Scientist: The target is an ArpU family phage transcriptional regulator from Bacillus.

Target sequence: MLKCAEVFMNMELDIDVPVVNMEETKKNVLKALKKYRLCQNSLSKEDKKRIISMVENGDYQSIEHTEEFKQCAFMWKVEDAVSHLNFIEKQIIQDGYMTADKHNWVKMSQKLNLSKTPYYEKRDKAFERLAKMLKIVVYY

Starting minibinder sequence: NKKPVSREEALGIIGLMMFALFELEDVPESDKKERKRLKKSLKKMIKSILREYDNPVAENVARKILKAIQ

Backbone model:
């Protein structure tokens, strides 16, 4: 009796390989994508262009601690991570989560010619890949 | 041979470096172990970027960050 319970506990405790907690990881990805949309909404086209110009001219240090610059840098980091996704994953994330006019799953599934289950499987894979690139994965 | 990058790729590389720098700056100075870990990681990222990419803008940002975190 005790040996069976001890073996069961040891099996669970002997899992040394990190296991992704997808529920919490998805929450972190959704928070990051929401922050992206908030940055997108708060930054004017003119501010973005000015900040890019200052970076390209080597003058970024005078603005690097401003809220506007930090918002731009965050957006660039997210855009870079998204750029490494495959085409379907990229479309799901960009159109479903990175624009103010977010496409719901019905509209996305019609656009991508996917039924509900394959759509969410690809979305979850995209979230996991993004979480790894952004270093926001949660493990058990 | 260094890899040439597009303007958008250069901005992405800059965003990665700047976000890593901001993360380091957000760690309390009392947490010396975590600051040392993040600084080491950031230095490795910057050195890899300088070795592998051919973009004057990204390289300029990389060098200035490296100087700032010495």
């Amino acid at each position: 009796m005790l040996k069976c319970a001890e073996v069961f506990m040891n099996m669970e405790l002997d899992i040394d390989v990190p296991v992704v907690n997808m529920e919490e990881t998805k929450k972190n990805v959704l928070k990051a994508l929401k922050k992206y949309r908030l940055c997108q909404n708060s930054l004017s086209k003119e501010d973005k262009k000015r900040i890019i110009s200052m970076v390209e001219n080597g003058d970024y240090q005078s603005i690097e601690h401003t809220e506007e610059f930090k918002q731009c840098a965050f957006m660039w980091k997210v855009e870079d991570a998204v750029s490494h996704l495959n085409f379907i994953e990229k479309q799901i994330i960009q159109d479903g989560y990175m624009t103010a006019d977010k496409h719901n799953w019905v509209k996305m599934s019609q656009k991508l010619n996917l039924s509900k289950t394959p759509y969410y499987e690809k979305r979850d894979k995209a979230f996991e890949r993004l979480a790894k690139m952004l270093k926001i994965v949660v493990y058990y | 041979n260094k890899k040439p990058v597009s303007r958008e790729e250069a901005l992405g590389i800059i965003g990665l470096m700047m976000f890593a720098l901001f993360e380091l700056e957000d760690v309390p100075e009392s947490d010396k172990k975590e600051r040392k870990r993040l600084k080491k990681s950031l230095k490795k990222m910057i050195k890899s970027i300088l070795r592998e990419y051919d973009n004057p803008v990204a390289e300029n940002v990389a060098r200035k960050i490296l100087k700032a975190i010495q």

Colleague: Everything said here about binding, structures and outcomes alike, comes from computational prediction rather than measurement.

Scientist: With the starting design as the reference, what does F22W in the binder's first helix do?

Colleague: It is predicted to be strongly deleterious. F22 rests against the target's F69 and K70, whereas the tryptophan mutant cannot be placed reliably on the target. Both side chains are aromatic, so the likely difficulty is the size or shape of the double ring.

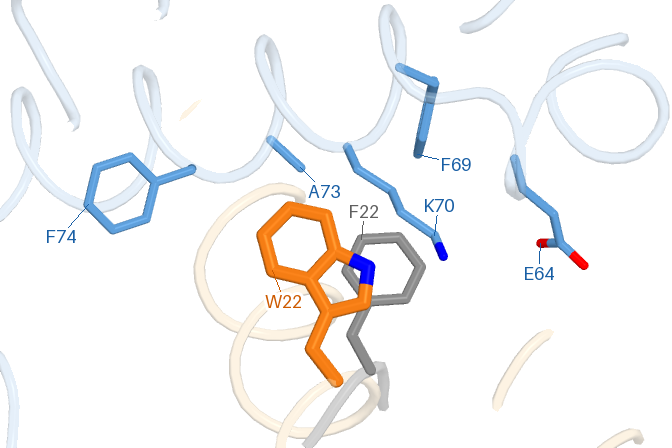
F22W laid onto the reference pose, with the old side chain gray, the new one orange and target residues E64, F69, K70, A73 and F74 blue. Throughout, dashed lines are the polar contacts of just the one model drawn; the discussion ignores those that don't recur across predictions.

Scientist: What about K64F, in the binder's third helix?

Colleague: The modelled interface deteriorates. The lysine hydrogen-bonds to the backbone of target G58 and lies against target Y60. Phenylalanine touches the target's Y60 and E64 but cannot make that bond, and binder M18 also loses contact with Y60. Nonpolar contact seems a poor replacement for the polar link.

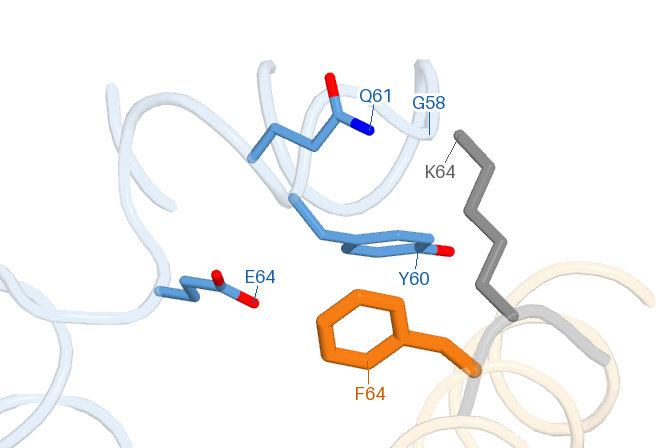
K64F with target residues G58, Y60, Q61 and E64.

Scientist: And leucine at the same position, K64L?

Colleague: That is computed to be highly unfavorable, and no trustworthy complex emerges. Like phenylalanine, leucine has no side-chain donor for the backbone of target G58, which again suggests that hydrogen bonding matters here.

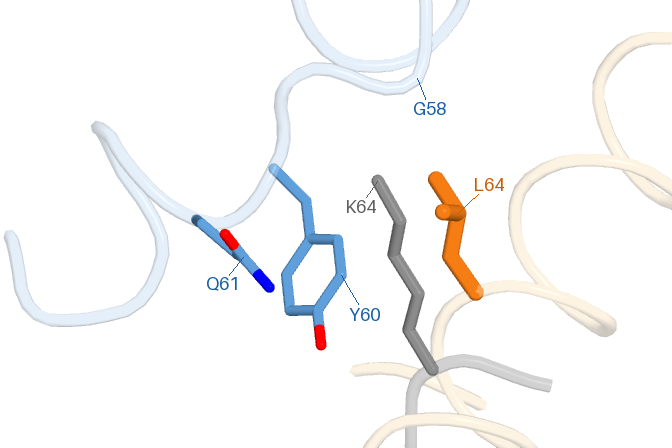
K64L beside target residues G58, Y60 and Q61.

Scientist: Back in the first helix, how does F22R fare?

Colleague: It is predicted to be severely deleterious, leaving the binder's placement uncertain. A flexible, charged arginine is probably ill suited to replace a ring against target F69, and it would bring a positive charge toward target K70.

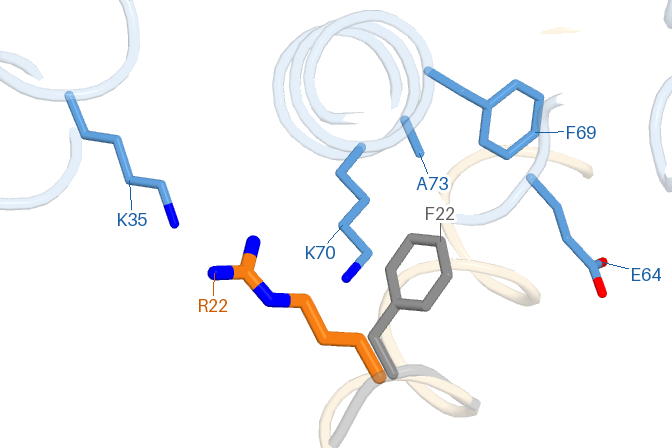
F22R laid onto the reference pose, with target residues including E64, F69 and K70.

Scientist: What happens with K64N?

Colleague: The modelled interface improves greatly, and this mutant becomes the reference. Asparagine trades the lysine's bond to target G58 for a hydrogen bond to target Y60 and contact with target Q61. Meanwhile, binder M18 switches from the target's Y60 to its E64. The short amide appears to fit this loop well, offering a hydrogen bond with less flexibility than lysine.

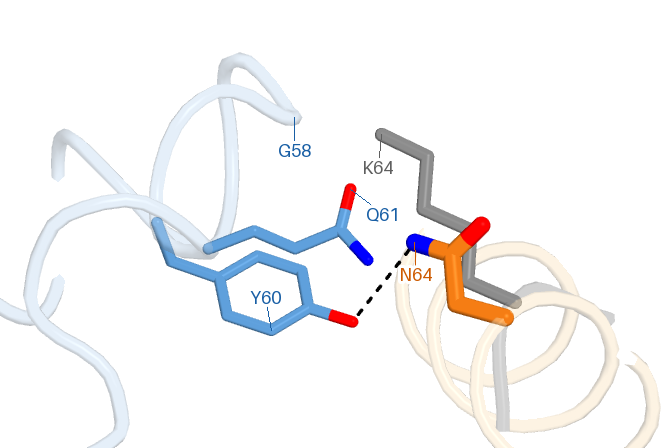
K64N with target residues G58, Y60 and Q61.

Scientist: How about G15Q, in the first helix?

Colleague: It is computed to be very unfavorable. The glycine only grazes the target's A73, W76 and K77, and with glutamine there is no dependable bound arrangement. Having no side chain, glycine may be what lets the two helices approach closely.

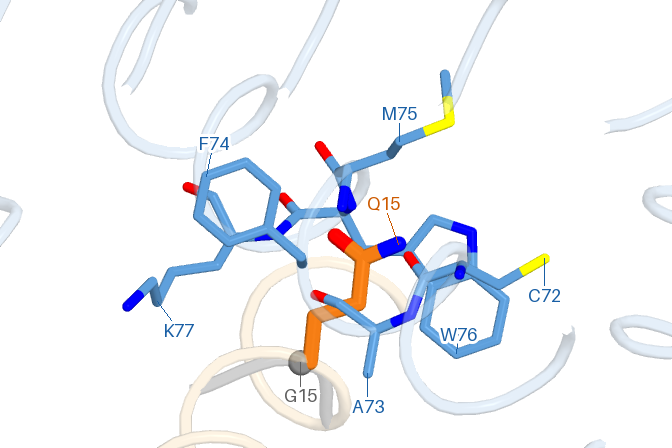
G15Q laid onto the reference pose, with target residues C72 through K77.

Scientist: One turn along that helix, what does M18Y do?

Colleague: It is predicted to be neutral, so M18 stays. Methionine sits against the target's E64 and F69. Tyrosine keeps both, reaches target Y60 and hydrogen-bonds to E64, while binder N60 gains hydrogen bonding to Y60. However, binder I14 loses target V55, and binder N64 loses target Q61. The gains and losses may cancel.

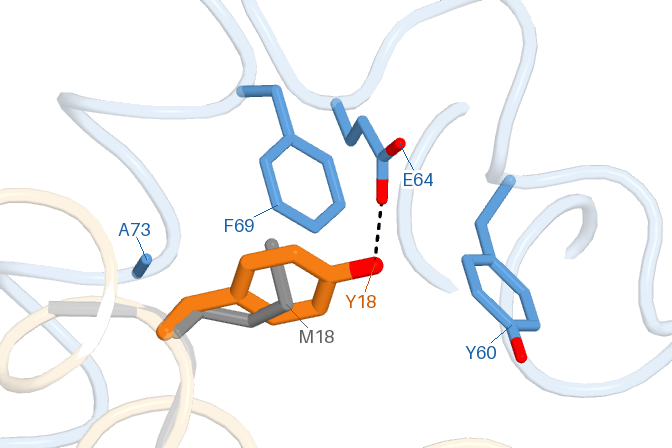
M18Y among target residues Y60, E64, F69 and A73.

Scientist: And a hydrophobic replacement for the glycine, G15I?

Colleague: The modelled interface deteriorates sharply, to the point that no convincing docking remains. Isoleucine branches right next to the backbone and probably needs room that the target's A73, W76 and K77 do not leave.

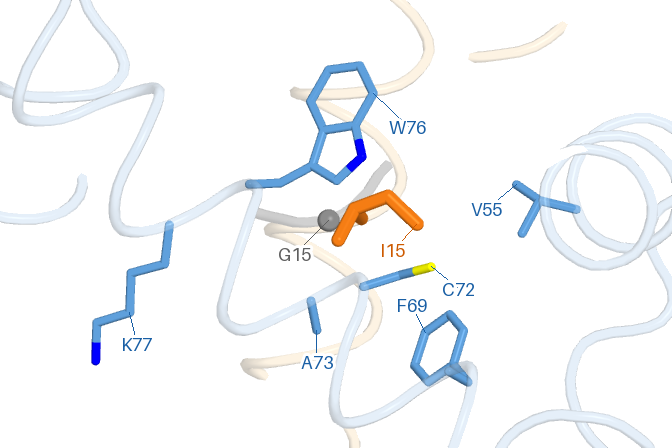
G15I with target residues V55, F69, C72, A73, W76 and K77.

Scientist: What does the charge reversal E25R do in the first helix?

Colleague: It is computed to make little difference, and E25 is kept. Glutamate hydrogen-bonds to target H65, whereas arginine forms a salt bridge with neighboring target E64. This loop offers a partner to either side chain, which may explain the tolerance.

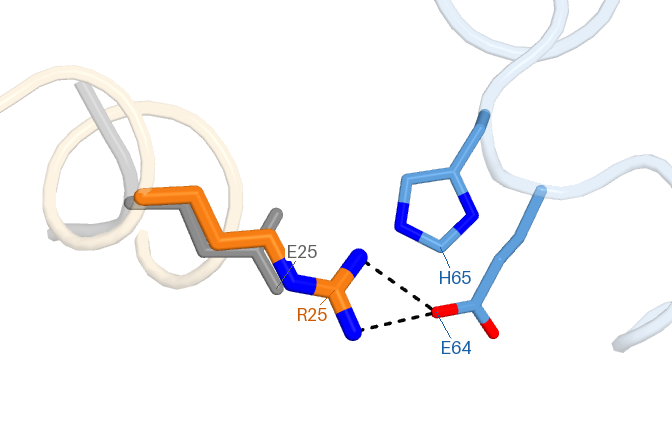
E25R beside target residues E64 and H65.

Scientist: What about L16N, in the same helix?

Colleague: It is predicted to be beneficial, making L16N/K64N the reference. Leucine leans on target K77, while asparagine instead hydrogen-bonds to target D80. A polar amide plausibly suits this charged stretch of helix better than a hydrocarbon does. The gain comes even though binder E25 now lies near the similarly charged target E64.

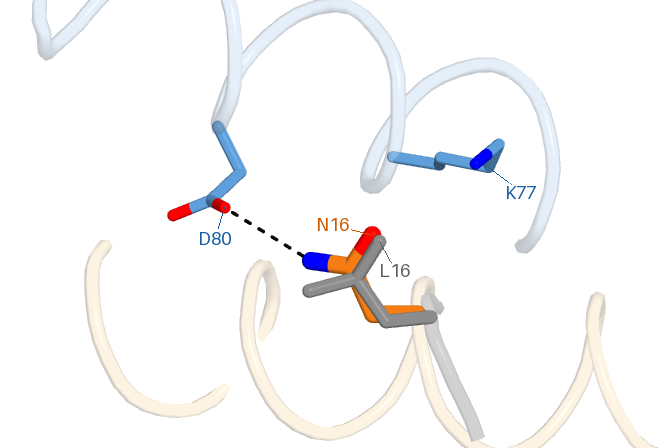
L16N with target residues K77 and D80.

Scientist: And nearby I14T?

Colleague: The modelled interface is about as good as before, so I14 remains. Isoleucine touches the target's V55 and W76, and the smaller threonine retains only W76. Binder E25 also loses its proximity to target E64. Either that relief offsets the lost packing, or the V55 contact contributes little.

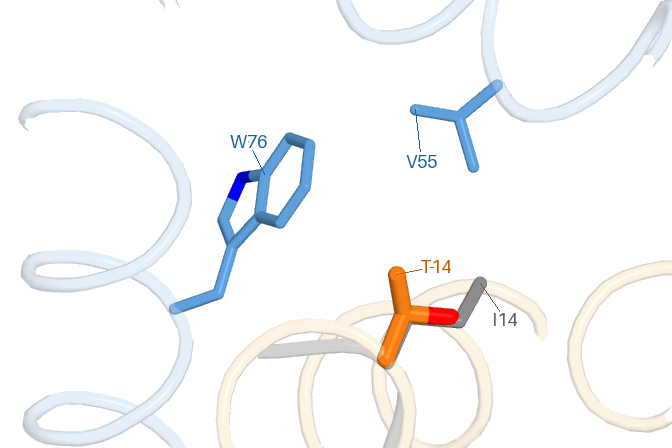
I14T beside target residues V55 and W76.

Scientist: In the third helix, how does N64I turn out?

Colleague: It is computed to be strongly unfavorable. Asparagine engages the target's Y60 and Q61, but the mutant has no reliable binding mode. Isoleucine cannot supply the side-chain hydrogen bond to Y60, consistent with the poor showing of leucine and phenylalanine here.

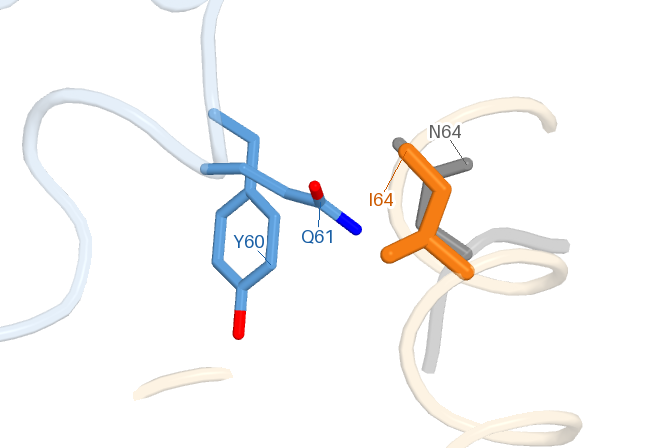
N64I with target residues Y60 and Q61.

Scientist: And threonine there, N64T?

Colleague: That too is predicted to be markedly deleterious. Threonine still touches target Y60, but the hydrogen bond and the contact with target Q61 disappear. Polarity alone seems insufficient: a hydroxyl on a short, branched side chain presumably lacks the reach or geometry of the amide.

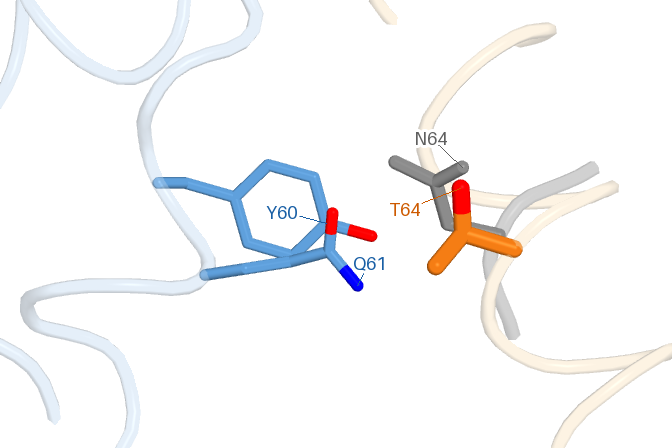
N64T beside target residues Y60 and Q61.

Scientist: What does G15N do in the first helix?

Colleague: The modelled interface deteriorates badly, with no credible placement of the binder. Asparagine, glutamine and isoleucine differ in chemistry yet share this outcome, which points to a lack of space against the target's A73, W76 and K77.

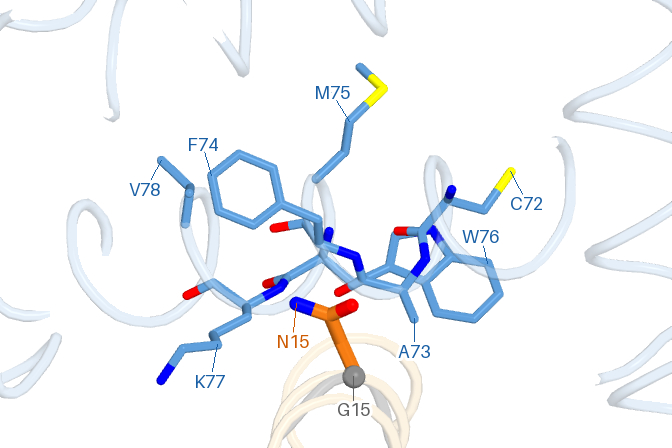
G15N laid onto the reference pose, with target residues C72 through V78.

Scientist: How about F19V, a turn further on?

Colleague: It is computed to be favorable, and the reference becomes L16N/F19V/K64N. Phenylalanine contacts the target's F74 and K77. Valine keeps K77 and meets target A73 in place of F74, while binder F22 gains contact with target H65. The smaller hydrophobic side chain may let this part of the helix settle more snugly.

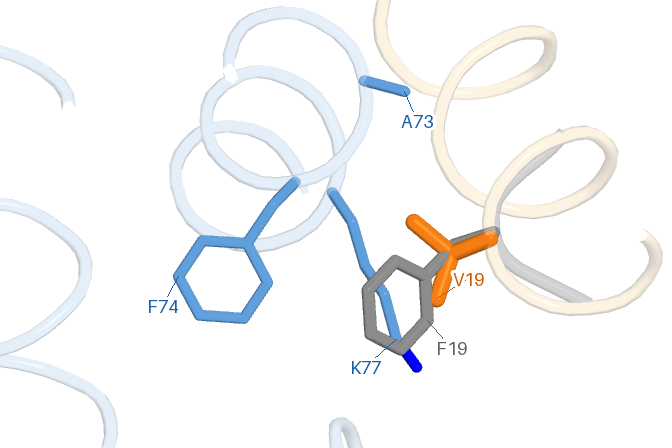
F19V with target residues A73, F74 and K77.

Scientist: What is the effect of F22D?

Colleague: It is predicted to be deleterious. In this reference, F22 spans the target's E64, H65, F69 and K70. Aspartate keeps only K70, with which it forms a salt bridge. Binder N16 picks up target K77, but binder M18 loses target E64 and binder E25 loses its hydrogen bond to H65. The charge pair apparently cannot replace the ring's broad packing.

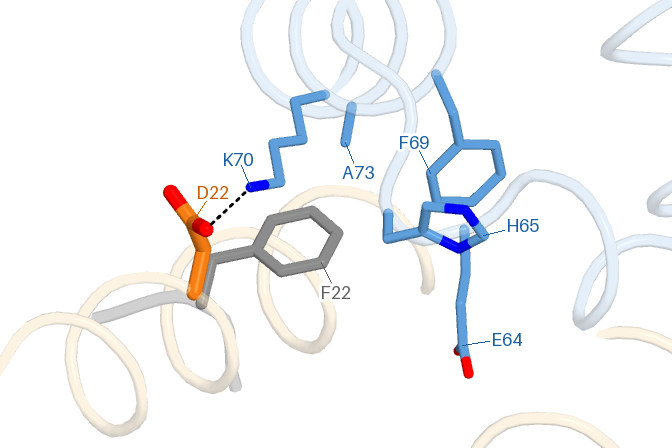
F22D among target residues E64, H65, F69, K70 and A73.

Scientist: And V57A, in the third helix?

Colleague: That is computed to be neutral, and V57 is retained. Valine lies against the target's V55 and E56, while alanine reaches only V55. The extra contact with E56 therefore seems dispensable.

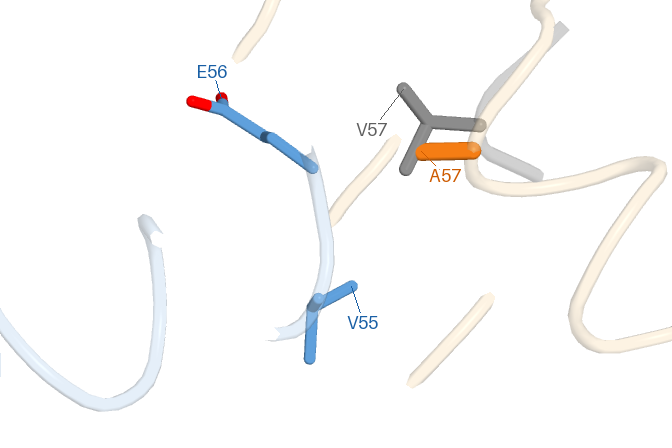
V57A beside target residues V55 and E56.

Scientist: What about L11F, in the first helix?

Colleague: The modelled interface deteriorates substantially. Leucine nestles against the target's I52 and W76. Phenylalanine keeps these and adds the target's K48 and C72, plus a backbone hydrogen bond with W76, but the binder shifts. Binder R7 loses its salt bridge to target E56 and ends up near positively charged target K49, and binder M18 leaves the target's E64 and F69 for V55. The larger ring seems to gain local contacts at the expense of the wider fit.

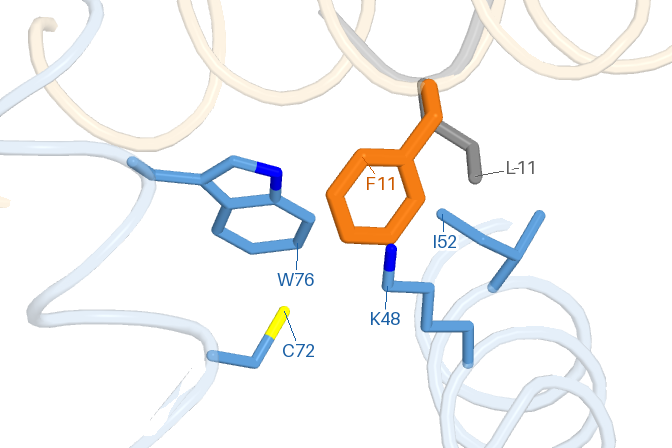
L11F with the old binder laid onto the new pose, showing target residues K48, I52, C72 and W76.

Scientist: Which design comes out best overall?

Colleague: The L16N/F19V/K64N mutant, whose interface is confidently modelled and predicted to be far better than that of the start.

Its sequence is: NKKPVSREEALGIIGNMMVALFELEDVPESDKKERKRLKKSLKKMIKSILREYDNPVAENVARNILKAIQ

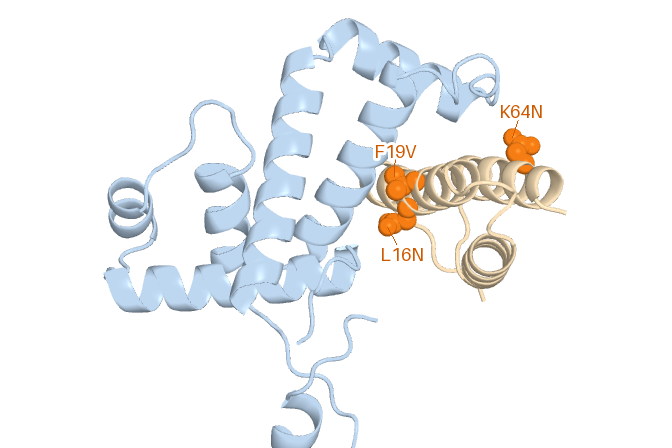
The final complex, with the target pale blue, the binder pale orange and the L16N/F19V/K64N side chains as orange spheres.

Scientist: So what does this target want from a binder?

Colleague: The predictions favor a carefully sized hydrophobic face on the first helix. Binder L11 and I14 cover the target's I52, V55 and W76, binder M18 and F22 meet target F69 and the adjacent loop, and a compact valine at binder position 19 fits against the target's A73 and K77. Glycine at binder position 15 and phenylalanine at 22 are preferred over every replacement tried.

Around that face, they favor well-placed polar groups, especially binder N64 bonding to target Y60 and binder N16 to target D80. Binder R7 pairs with target E56 and binder V61 touches Y60, though no mutant tests either directly. Binder positions 14, 18, 25 and 57 each tolerate the one substitution tried.

In the binder, the predictions argue against adding bulk at 15, placing a large ring at 11, enlarging or charging the side chain at 22, and giving up the hydrogen bond at 64. Extra contacts at one position are not enough if the rest of the modelled interface is displaced.